The binder covers a surface of its target, a metalloprotease, made of two loops and the strands beside them. One loop displays a phenylalanine and an alanine, the other a valine, a proline and an aspartate, while the strands add two arginines and another phenylalanine. A helix lies at the edge of the site. Every structure and binding outcome here is computed rather than measured.

Target sequence: MRIQVSRTGGFAGIARDGEVETSGRADASEWEALAEAAVGASPGGRPAGVPDGFRYRITVGDRTVDCADPRLTEAQRTLISRVLKEGA

Starting binder sequence: SRILRIIKEIYRIMEKEGIKDEGLLEDIRFAIRFVREAERTGDPYLLRAARIMLRRMIRVVRRHLPEFKNPEAAERVRRKLDELERLLQ

This is the structural model for those sequences.
Amino acid sequence: MRIQVSRTGGFAGIARDGEVETSGRADASEWEALAEAAVGASPGGRPAGVPDGFRYRITVGDRTVDCADPRLTEAQRTLISRVLKEGA
Amino acid sequence: SRILRIIKEIYRIMEKEGIKDEGLLEDIRFAIRFVREAERTGDPYLLRAARIMLRRMIRVVRRHLPEFKNPEAAERVRRKLDELERLLQ
């Protein structure tokens, strides 16, 4: 399972991205459960952000979700942090 | 410089408070490096860019003050943001 995260915005305007491939990882099921929670129940469309807030695009396999500060689910916040930390 | 010292103090308080927005902490660290370089070179273009960035930083950090668990820490940061804003005028 391929998990991609892109982050734009912030007051410094620095774009970041990361990518994790779960195939063959010992922690694959943990990653996949987190990814499913992060993309589940998300409404369509691009959410409104706040001035100089972060905006995110999460891609899990063929599914893509847009989300933005300050309205991130805990799963989204956790996934974003881990992918940008480990997959950058 | 006084500006650079204030930004570093804000960062330290926010880090100790455990603010979960890692991107915000990254942006503040970048701002510290950017301001240091602008002051080192004296380049008017970099100084102007730093001023603009710091005004945005002030707005963003103010928006996070309600998320602080420690009200004393939030008030300390608020006062430092007010001081920083005055220095940028």
């Amino acid at each position: 399972m391929r998990i991609q995260v892109s982050r734009t915005g912030g007051f410094a305007g620095i774009a970041r991205d990361g990518e994790v491939e779960t195939s063959g990882r010992a922690d694959a099921s943990e990653w996949e459960a987190l990814a499913e929670a992060a993309v589940g129940a998300s409404p369509g469309g691009r959410p409104a952000g706040v001035p100089d807030g972060f905006r995110y695009r999460i891609t899990v396999g063929d599914r893509t979700v847009d989300c933005a500060d300050p309205r991130l689910t805990e799963a989204q916040r956790t996934l974003i942090s881990r992918v940008l930390k480990e997959g950058a | 410089s006084r500006i650079l010292r204030i930004i570093k103090e804000i960062y330290r308080i926010m880090e100790k408070e455990g603010i979960k927005d890692e991107g915000l902490l990254e942006d503040i660290r970048f701002a510290i490096r950017f301001v240091r370089e602008a002051e080192r070179t004296g380049d008017p273009y970099l100084l102007r860019a730093a001023r603009i960035m710091l005004r945005r930083m002030i707005r963003v950090v103010r928006r996070h003050l309600p998320e602080f668990k420690n009200p004393e820490a939030a008030e300390r940061v608020r006062r430092k943001l007010d001081e920083l804003e005055r220095l940028l005028q």

This helical minibinder of 89 residues is the first baseline, meaning the best design so far, on which new edits are made. Its L24, I28 and A31 (helix 2) and M53, M57 and V60 (helix 3) surround target F11. Binder D27 and R63 hydrogen-bond to the target backbone, while E26 and R59 form salt bridges.

The design with D21W, D27Y and I28V underperforms badly in silico. In the baseline, binder D21 sits in a loop near target D69, I28 touches target F11, and D27 hydrogen-bonds to the backbone of target F11 and A12. The variant cannot be placed reliably, so its contacts are unknown. Losing a compact carboxylate suited to backbone amides is one plausible cause.

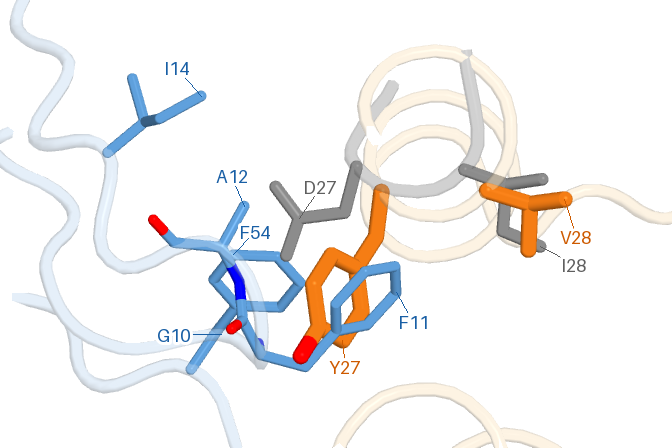
D27Y and I28V overlaid on the baseline pose near target F11, A12 and F54, with old side chains gray, new ones orange and target residues blue. Only one of the repeated predictions is pictured each time, with dashes for its possible hydrogen bonds; the description keeps to bonds found in a majority of the models.

Combining K20R, D21S and V60L is predicted to impair binding severely. Binder K20 originally rests against target R77, and V60 against target F11 and D52. No dependable arrangement emerges after the edits. Leucine may be too large for position 60, although the two loop edits could also be responsible.

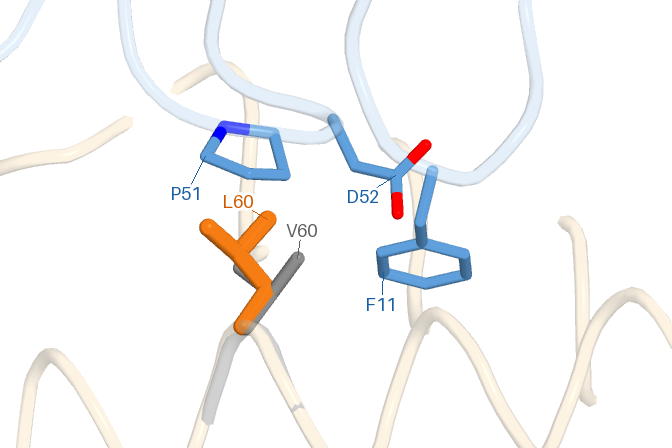
V60L overlaid on the baseline pose beside target F11, P51 and D52.

D21I, D27Y and V60M together are predicted to be strongly deleterious. The binding mode is again uncertain. Removing the charge of binder D21 should ease repulsion from target D69, but any such benefit seems outweighed by replacing the backbone-binding D27, lengthening residue 60, or both.

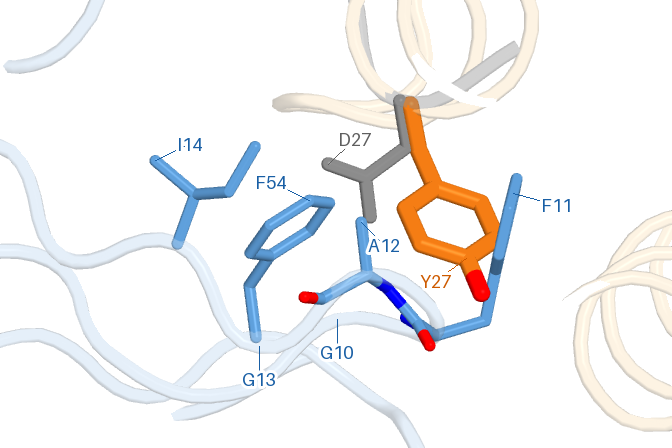
D27Y overlaid on the baseline pose against target G10 through I14 and F54.

With D21V, L24W and D27Y, the design falls far below the baseline in silico. Two large rings replace helix 2 side chains that lie against target F11, and the complex has no trustworthy geometry. Crowding is a reasonable guess. D27Y recurs in these poor results, but always alongside an edit at 21, so its own cost is not isolated.

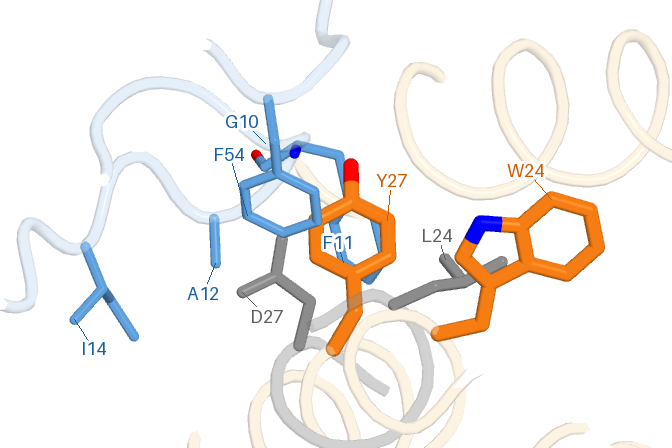
D27Y and L24W overlaid on the baseline pose around target F11, A12 and F54.

The pair G23A and I28V is predicted to impair binding. On helix 2, G23 only grazes target R7 and F54, whereas alanine settles against both. Binder V28 still reaches target F11. Added contact is evidently no guarantee of improvement: the new methyl may hold the helix away, or the shorter valine may fit less snugly.

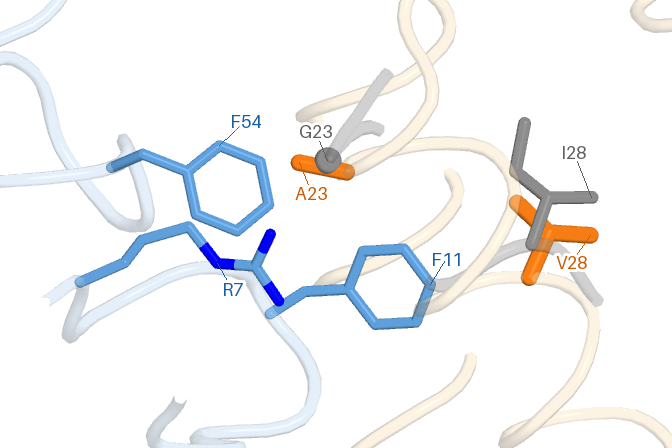
G23A and I28V with target R7, F11 and F54.

A design carrying E22N, V60S and H64E outperforms the baseline in silico. Binder residue 22 loses a marginal contact with target S81, S60 only brushes the target F11 and D52 that valine leaned on, and residue 64 has no stable partner before or after. These contacts do not explain the gain, though a small polar residue may suit the neighborhood of target D52. All three edits enter the baseline.

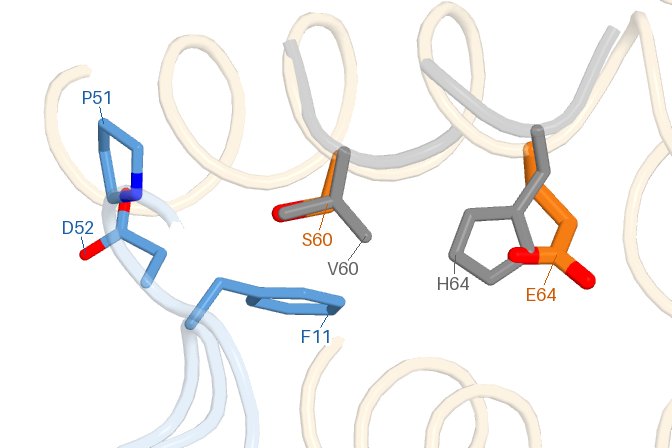
V60S and H64E near target F11, P51 and D52.

N22M with R63F is predicted to be highly deleterious. Residue 22 stays free of the target in either form. On helix 3, R63 lies along target V50 and hydrogen-bonds to the backbone of target P51, while phenylalanine merely rests on that proline. The ring has no donor for a backbone carbonyl, which probably accounts for much of the loss.

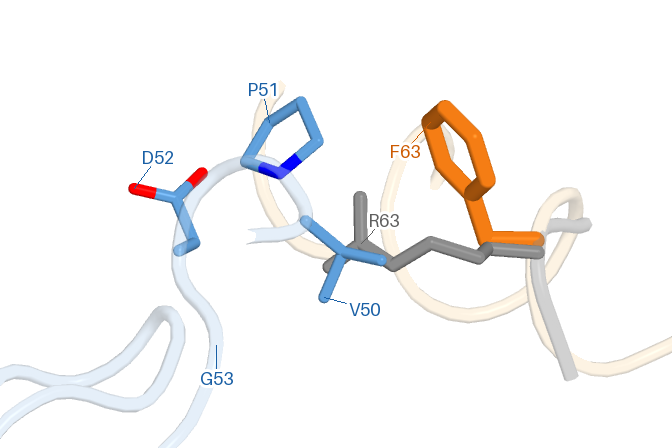
R63F beside the target loop from V50 to G53.

The combination of G23A, M53L and Q89N underperforms in silico. Binder A23 again presses against target R7 and F54, L53 keeps the methionine's contact with target F11, and terminal residue 89 remains unengaged. Both designs containing G23A have lost ground, suggesting that glycine fits this spot better, though neither tests it alone.

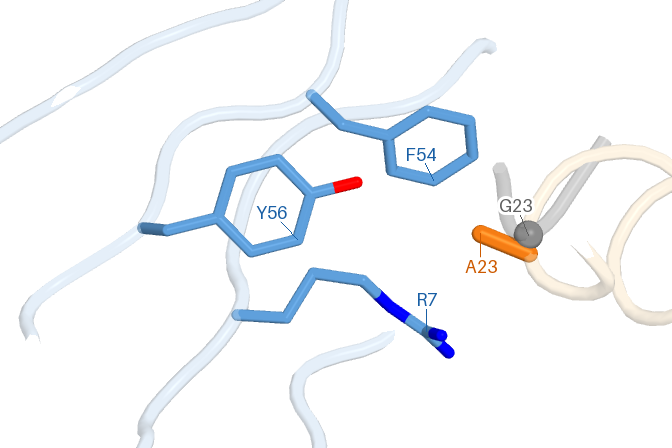
G23A facing target R7, F54 and Y56.

Introducing D21N and N22D is predicted to improve binding. In effect, the negative charge moves one residue along, from the loop onto helix 2. Neither position has a lasting contact in the baseline. Now binder D22 hydrogen-bonds to target S81, and N21 lightly touches target F54 and D69. A carboxylate accepting a bond from serine, with a neutral amide near the target aspartate, may explain the gain, even though binder K20 now brings its charge close to target R77. Both edits are carried forward.

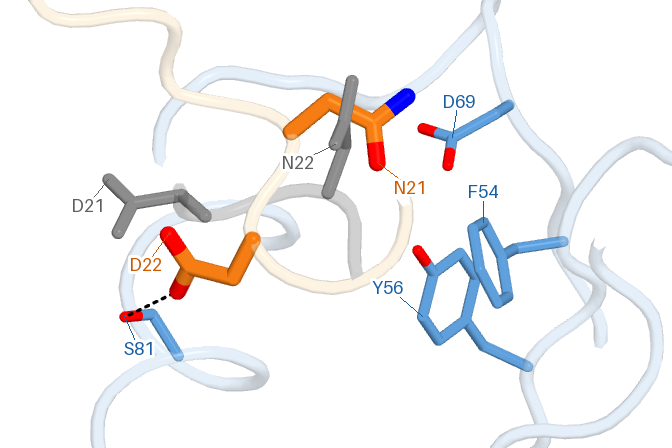
D21N and N22D with target F54, Y56, D69 and S81.

L25V plus M53L is predicted to be neutral, and the baseline stays. Binder residue 25 does not engage the target in either form. On helix 3, L53 retains target F11 and also reaches target A12, so leucine appears to be an adequate hydrophobic substitute for methionine.

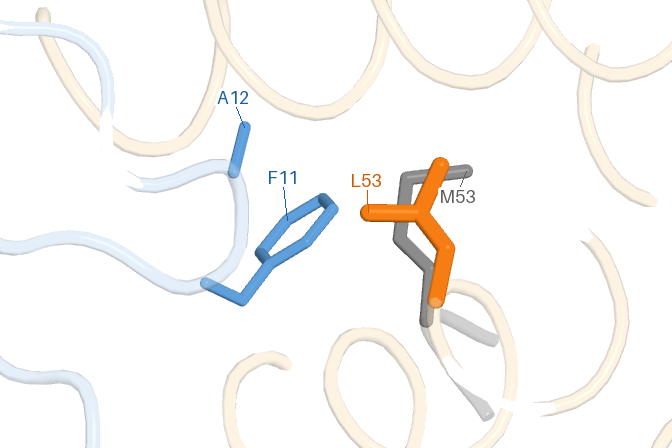
M53L next to target F11 and A12.

The design with E26Y and R63K underperforms by a wide margin in silico. Binder E26 forms salt bridges with target R7 and R16, which tyrosine exchanges for uncharged contact with target I14 and R16. Binder K63 keeps the backbone hydrogen bond to target P51 but loses target V50. Leaving two arginines without their counter-charge is a likely cost, and the lysine may add to it.

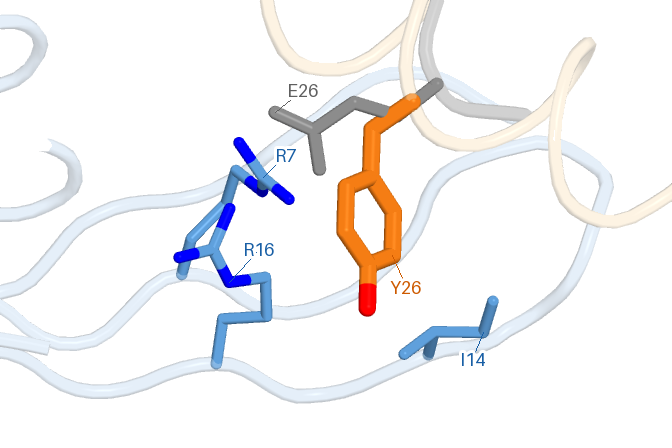
E26Y among target R7, I14 and R16.

I28V, I32V and M53L leave predicted binding about the same and are not kept. Binder V28 and L53 both maintain contact with target F11, and residue 32 has no steady role at the interface. Tolerance of I28V and M53L here points further toward G23A as the cause of the two earlier setbacks involving it.

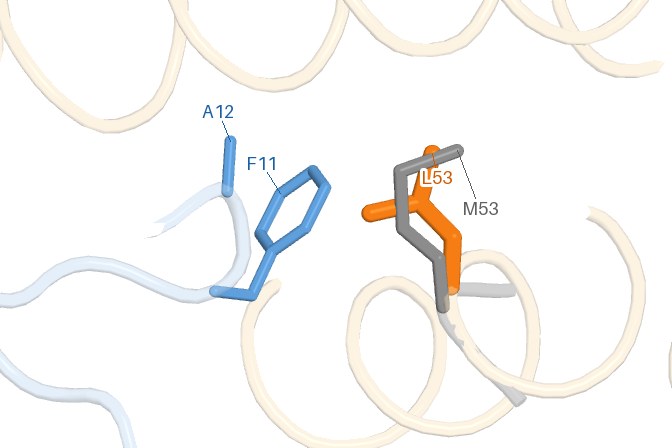
M53L alongside target F11 and A12.

Pairing D22N with I28W is predicted to impair binding greatly. The edits replace the binder aspartate that bonds to target S81 and an isoleucine that touches target F11, and no reliable placement is found. Since an earlier baseline accommodates N22, the likelier problem is tryptophan taking up room that the target ring needs.

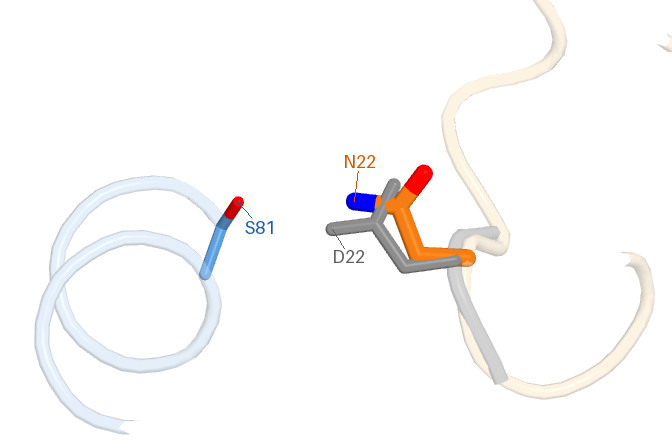
D22N overlaid on the baseline pose near target S81.

The set I6L, R29Q and L47F performs on a par with the baseline in silico and is not retained. These positions, on binder helices 1, 2 and 3 respectively, make no persistent target contact before or after, consistent with the unchanged result.

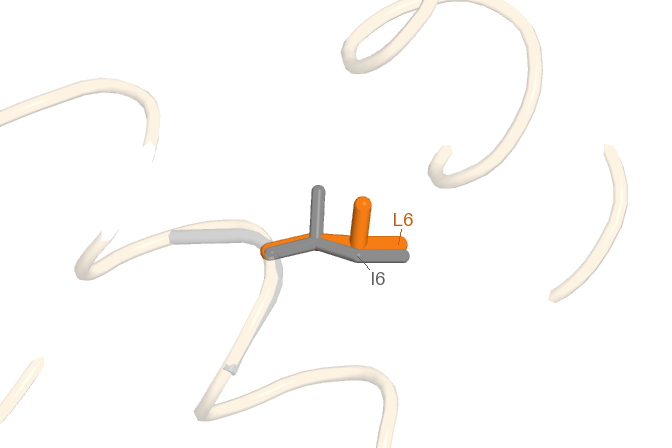
I6L, with no target residue close enough to draw.

E39V and E72G together are predicted to be neutral, so the baseline stands. The glutamates, on binder helices 2 and 4, have no stable target partner, and neither do their replacements. Their charges seem to matter little to the modelled interface.

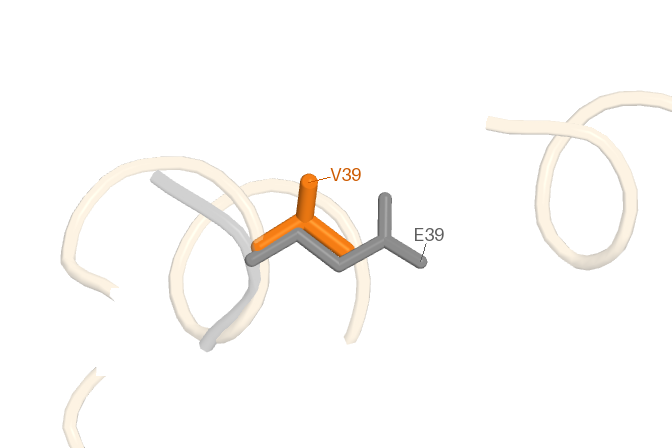
E39V, with no target residue within drawing range.

A design with E26H, R56A and R59V underperforms heavily in silico. Binder H26 only skims target R7, R16 and E86, without the glutamate's salt bridges. On helix 3, A56 keeps just a trace of the arginine's contact with target D52, and V59 loses the salt bridge to it. Binder K20 also leaves target R77. Charge pairing disappears at two sites at once, a probable cause that cannot be divided among the edits.

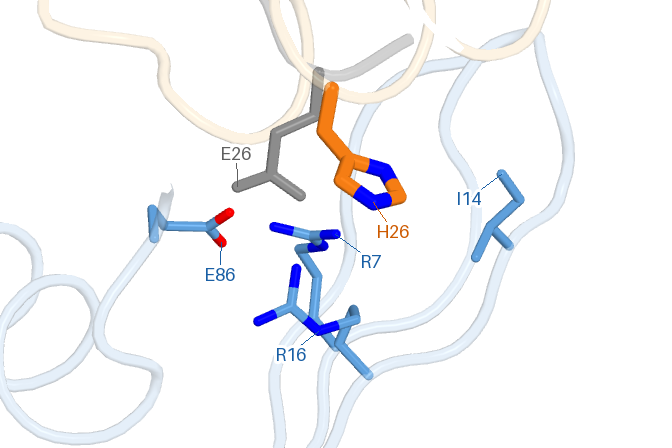
E26H with target R7, I14, R16 and E86.

E26D with R56K makes no appreciable difference to predicted binding, and neither edit is adopted. Binder D26 still bridges target R7 and R16, and K56 still lies against target D52. At these positions, charge appears to matter more than exact side-chain shape.

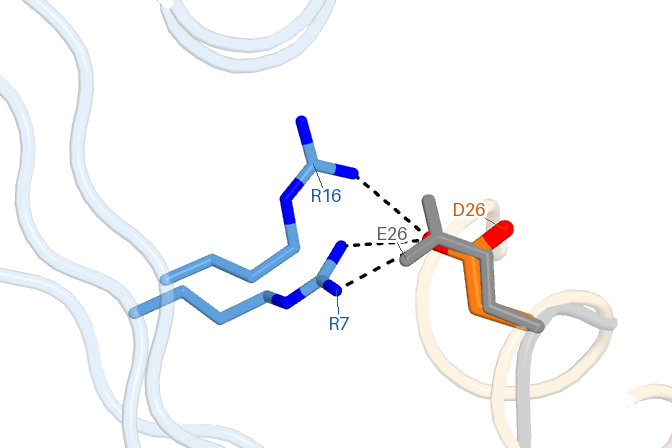
E26D facing target R7 and R16.

The edits M57V and R63W are jointly predicted to be severely deleterious. In the baseline, M57 touches target F11, and R63 engages target V50 and P51. The variant's position on the target is unresolved. Valine may be too short, and tryptophan may fail to reproduce the arginine's backbone bond, but the effects cannot be separated.

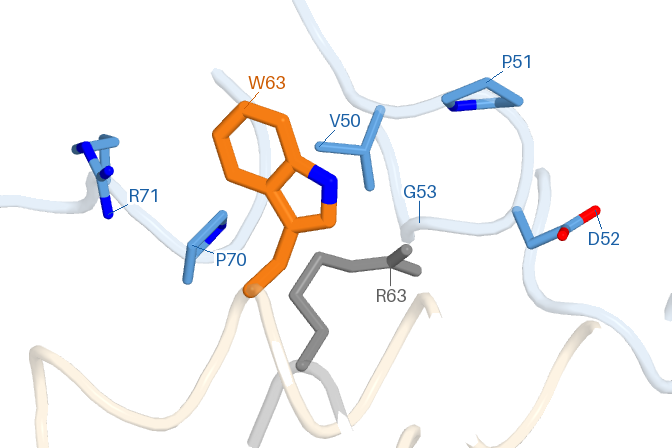
R63W overlaid on the baseline pose near target V50 through G53, P70 and R71.

With D22V, L24I and E26D, the design underperforms in silico. Binder V22 cannot hydrogen-bond to target S81 and scarcely reaches it. Binder I24 keeps target F11, D26 keeps its salt bridges, and N21 settles onto target F54. Because E26D is tolerated in an earlier design, the lost hydrogen bond or the altered branching at 24 is the likelier cause.

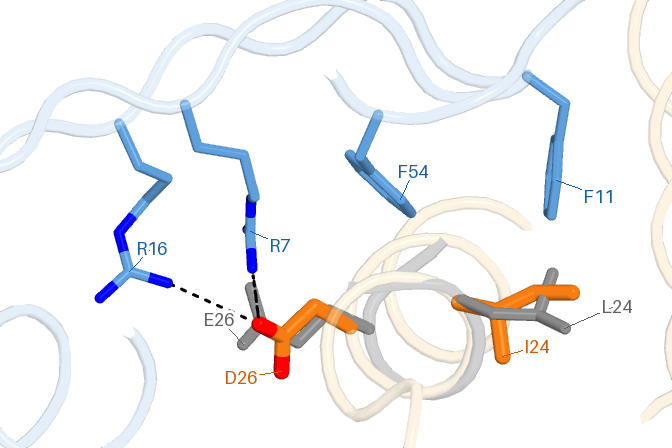
E26D and L24I with target R7, F11, R16 and F54.

The best design overall carries D21N, E22D, V60S and H64E relative to the start, which it far outperforms in silico, and its interface is predicted with confidence.

Final binder sequence: SRILRIIKEIYRIMEKEGIKNDGLLEDIRFAIRFVREAERTGDPYLLRAARIMLRRMIRSVRRELPEFKNPEAAERVRRKLDELERLLQ

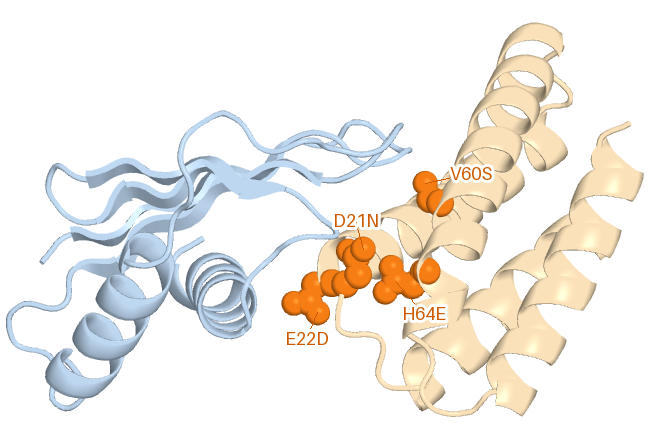
The whole final complex, with the target pale blue, the binder pale orange and side chains that differ from the start as orange spheres.

The predictions favor a binder that cups target F11 in aliphatic side chains at 24, 28, 31, 53 and 57, with binder F30 covering target A12 and I14, and binder D27 bonding to that loop's backbone. Valine at 28 and leucine at 53 are tolerated. Around this center, they favor an acid at 26 for target R7 and R16, basic residues at 56 and 59 for target D52, and arginine at 63 for target V50 and P51. The improved designs add a neutral amide at 21, an aspartate at 22 for target S81, serine at 60 and glutamate at 64, although none is tested alone.

On the evidence of combined edits, the predictions argue against large aromatics at 24, 26, 27, 28 or 63, longer side chains at 60, alanine in place of G23, and removal of the charges that pair with the target.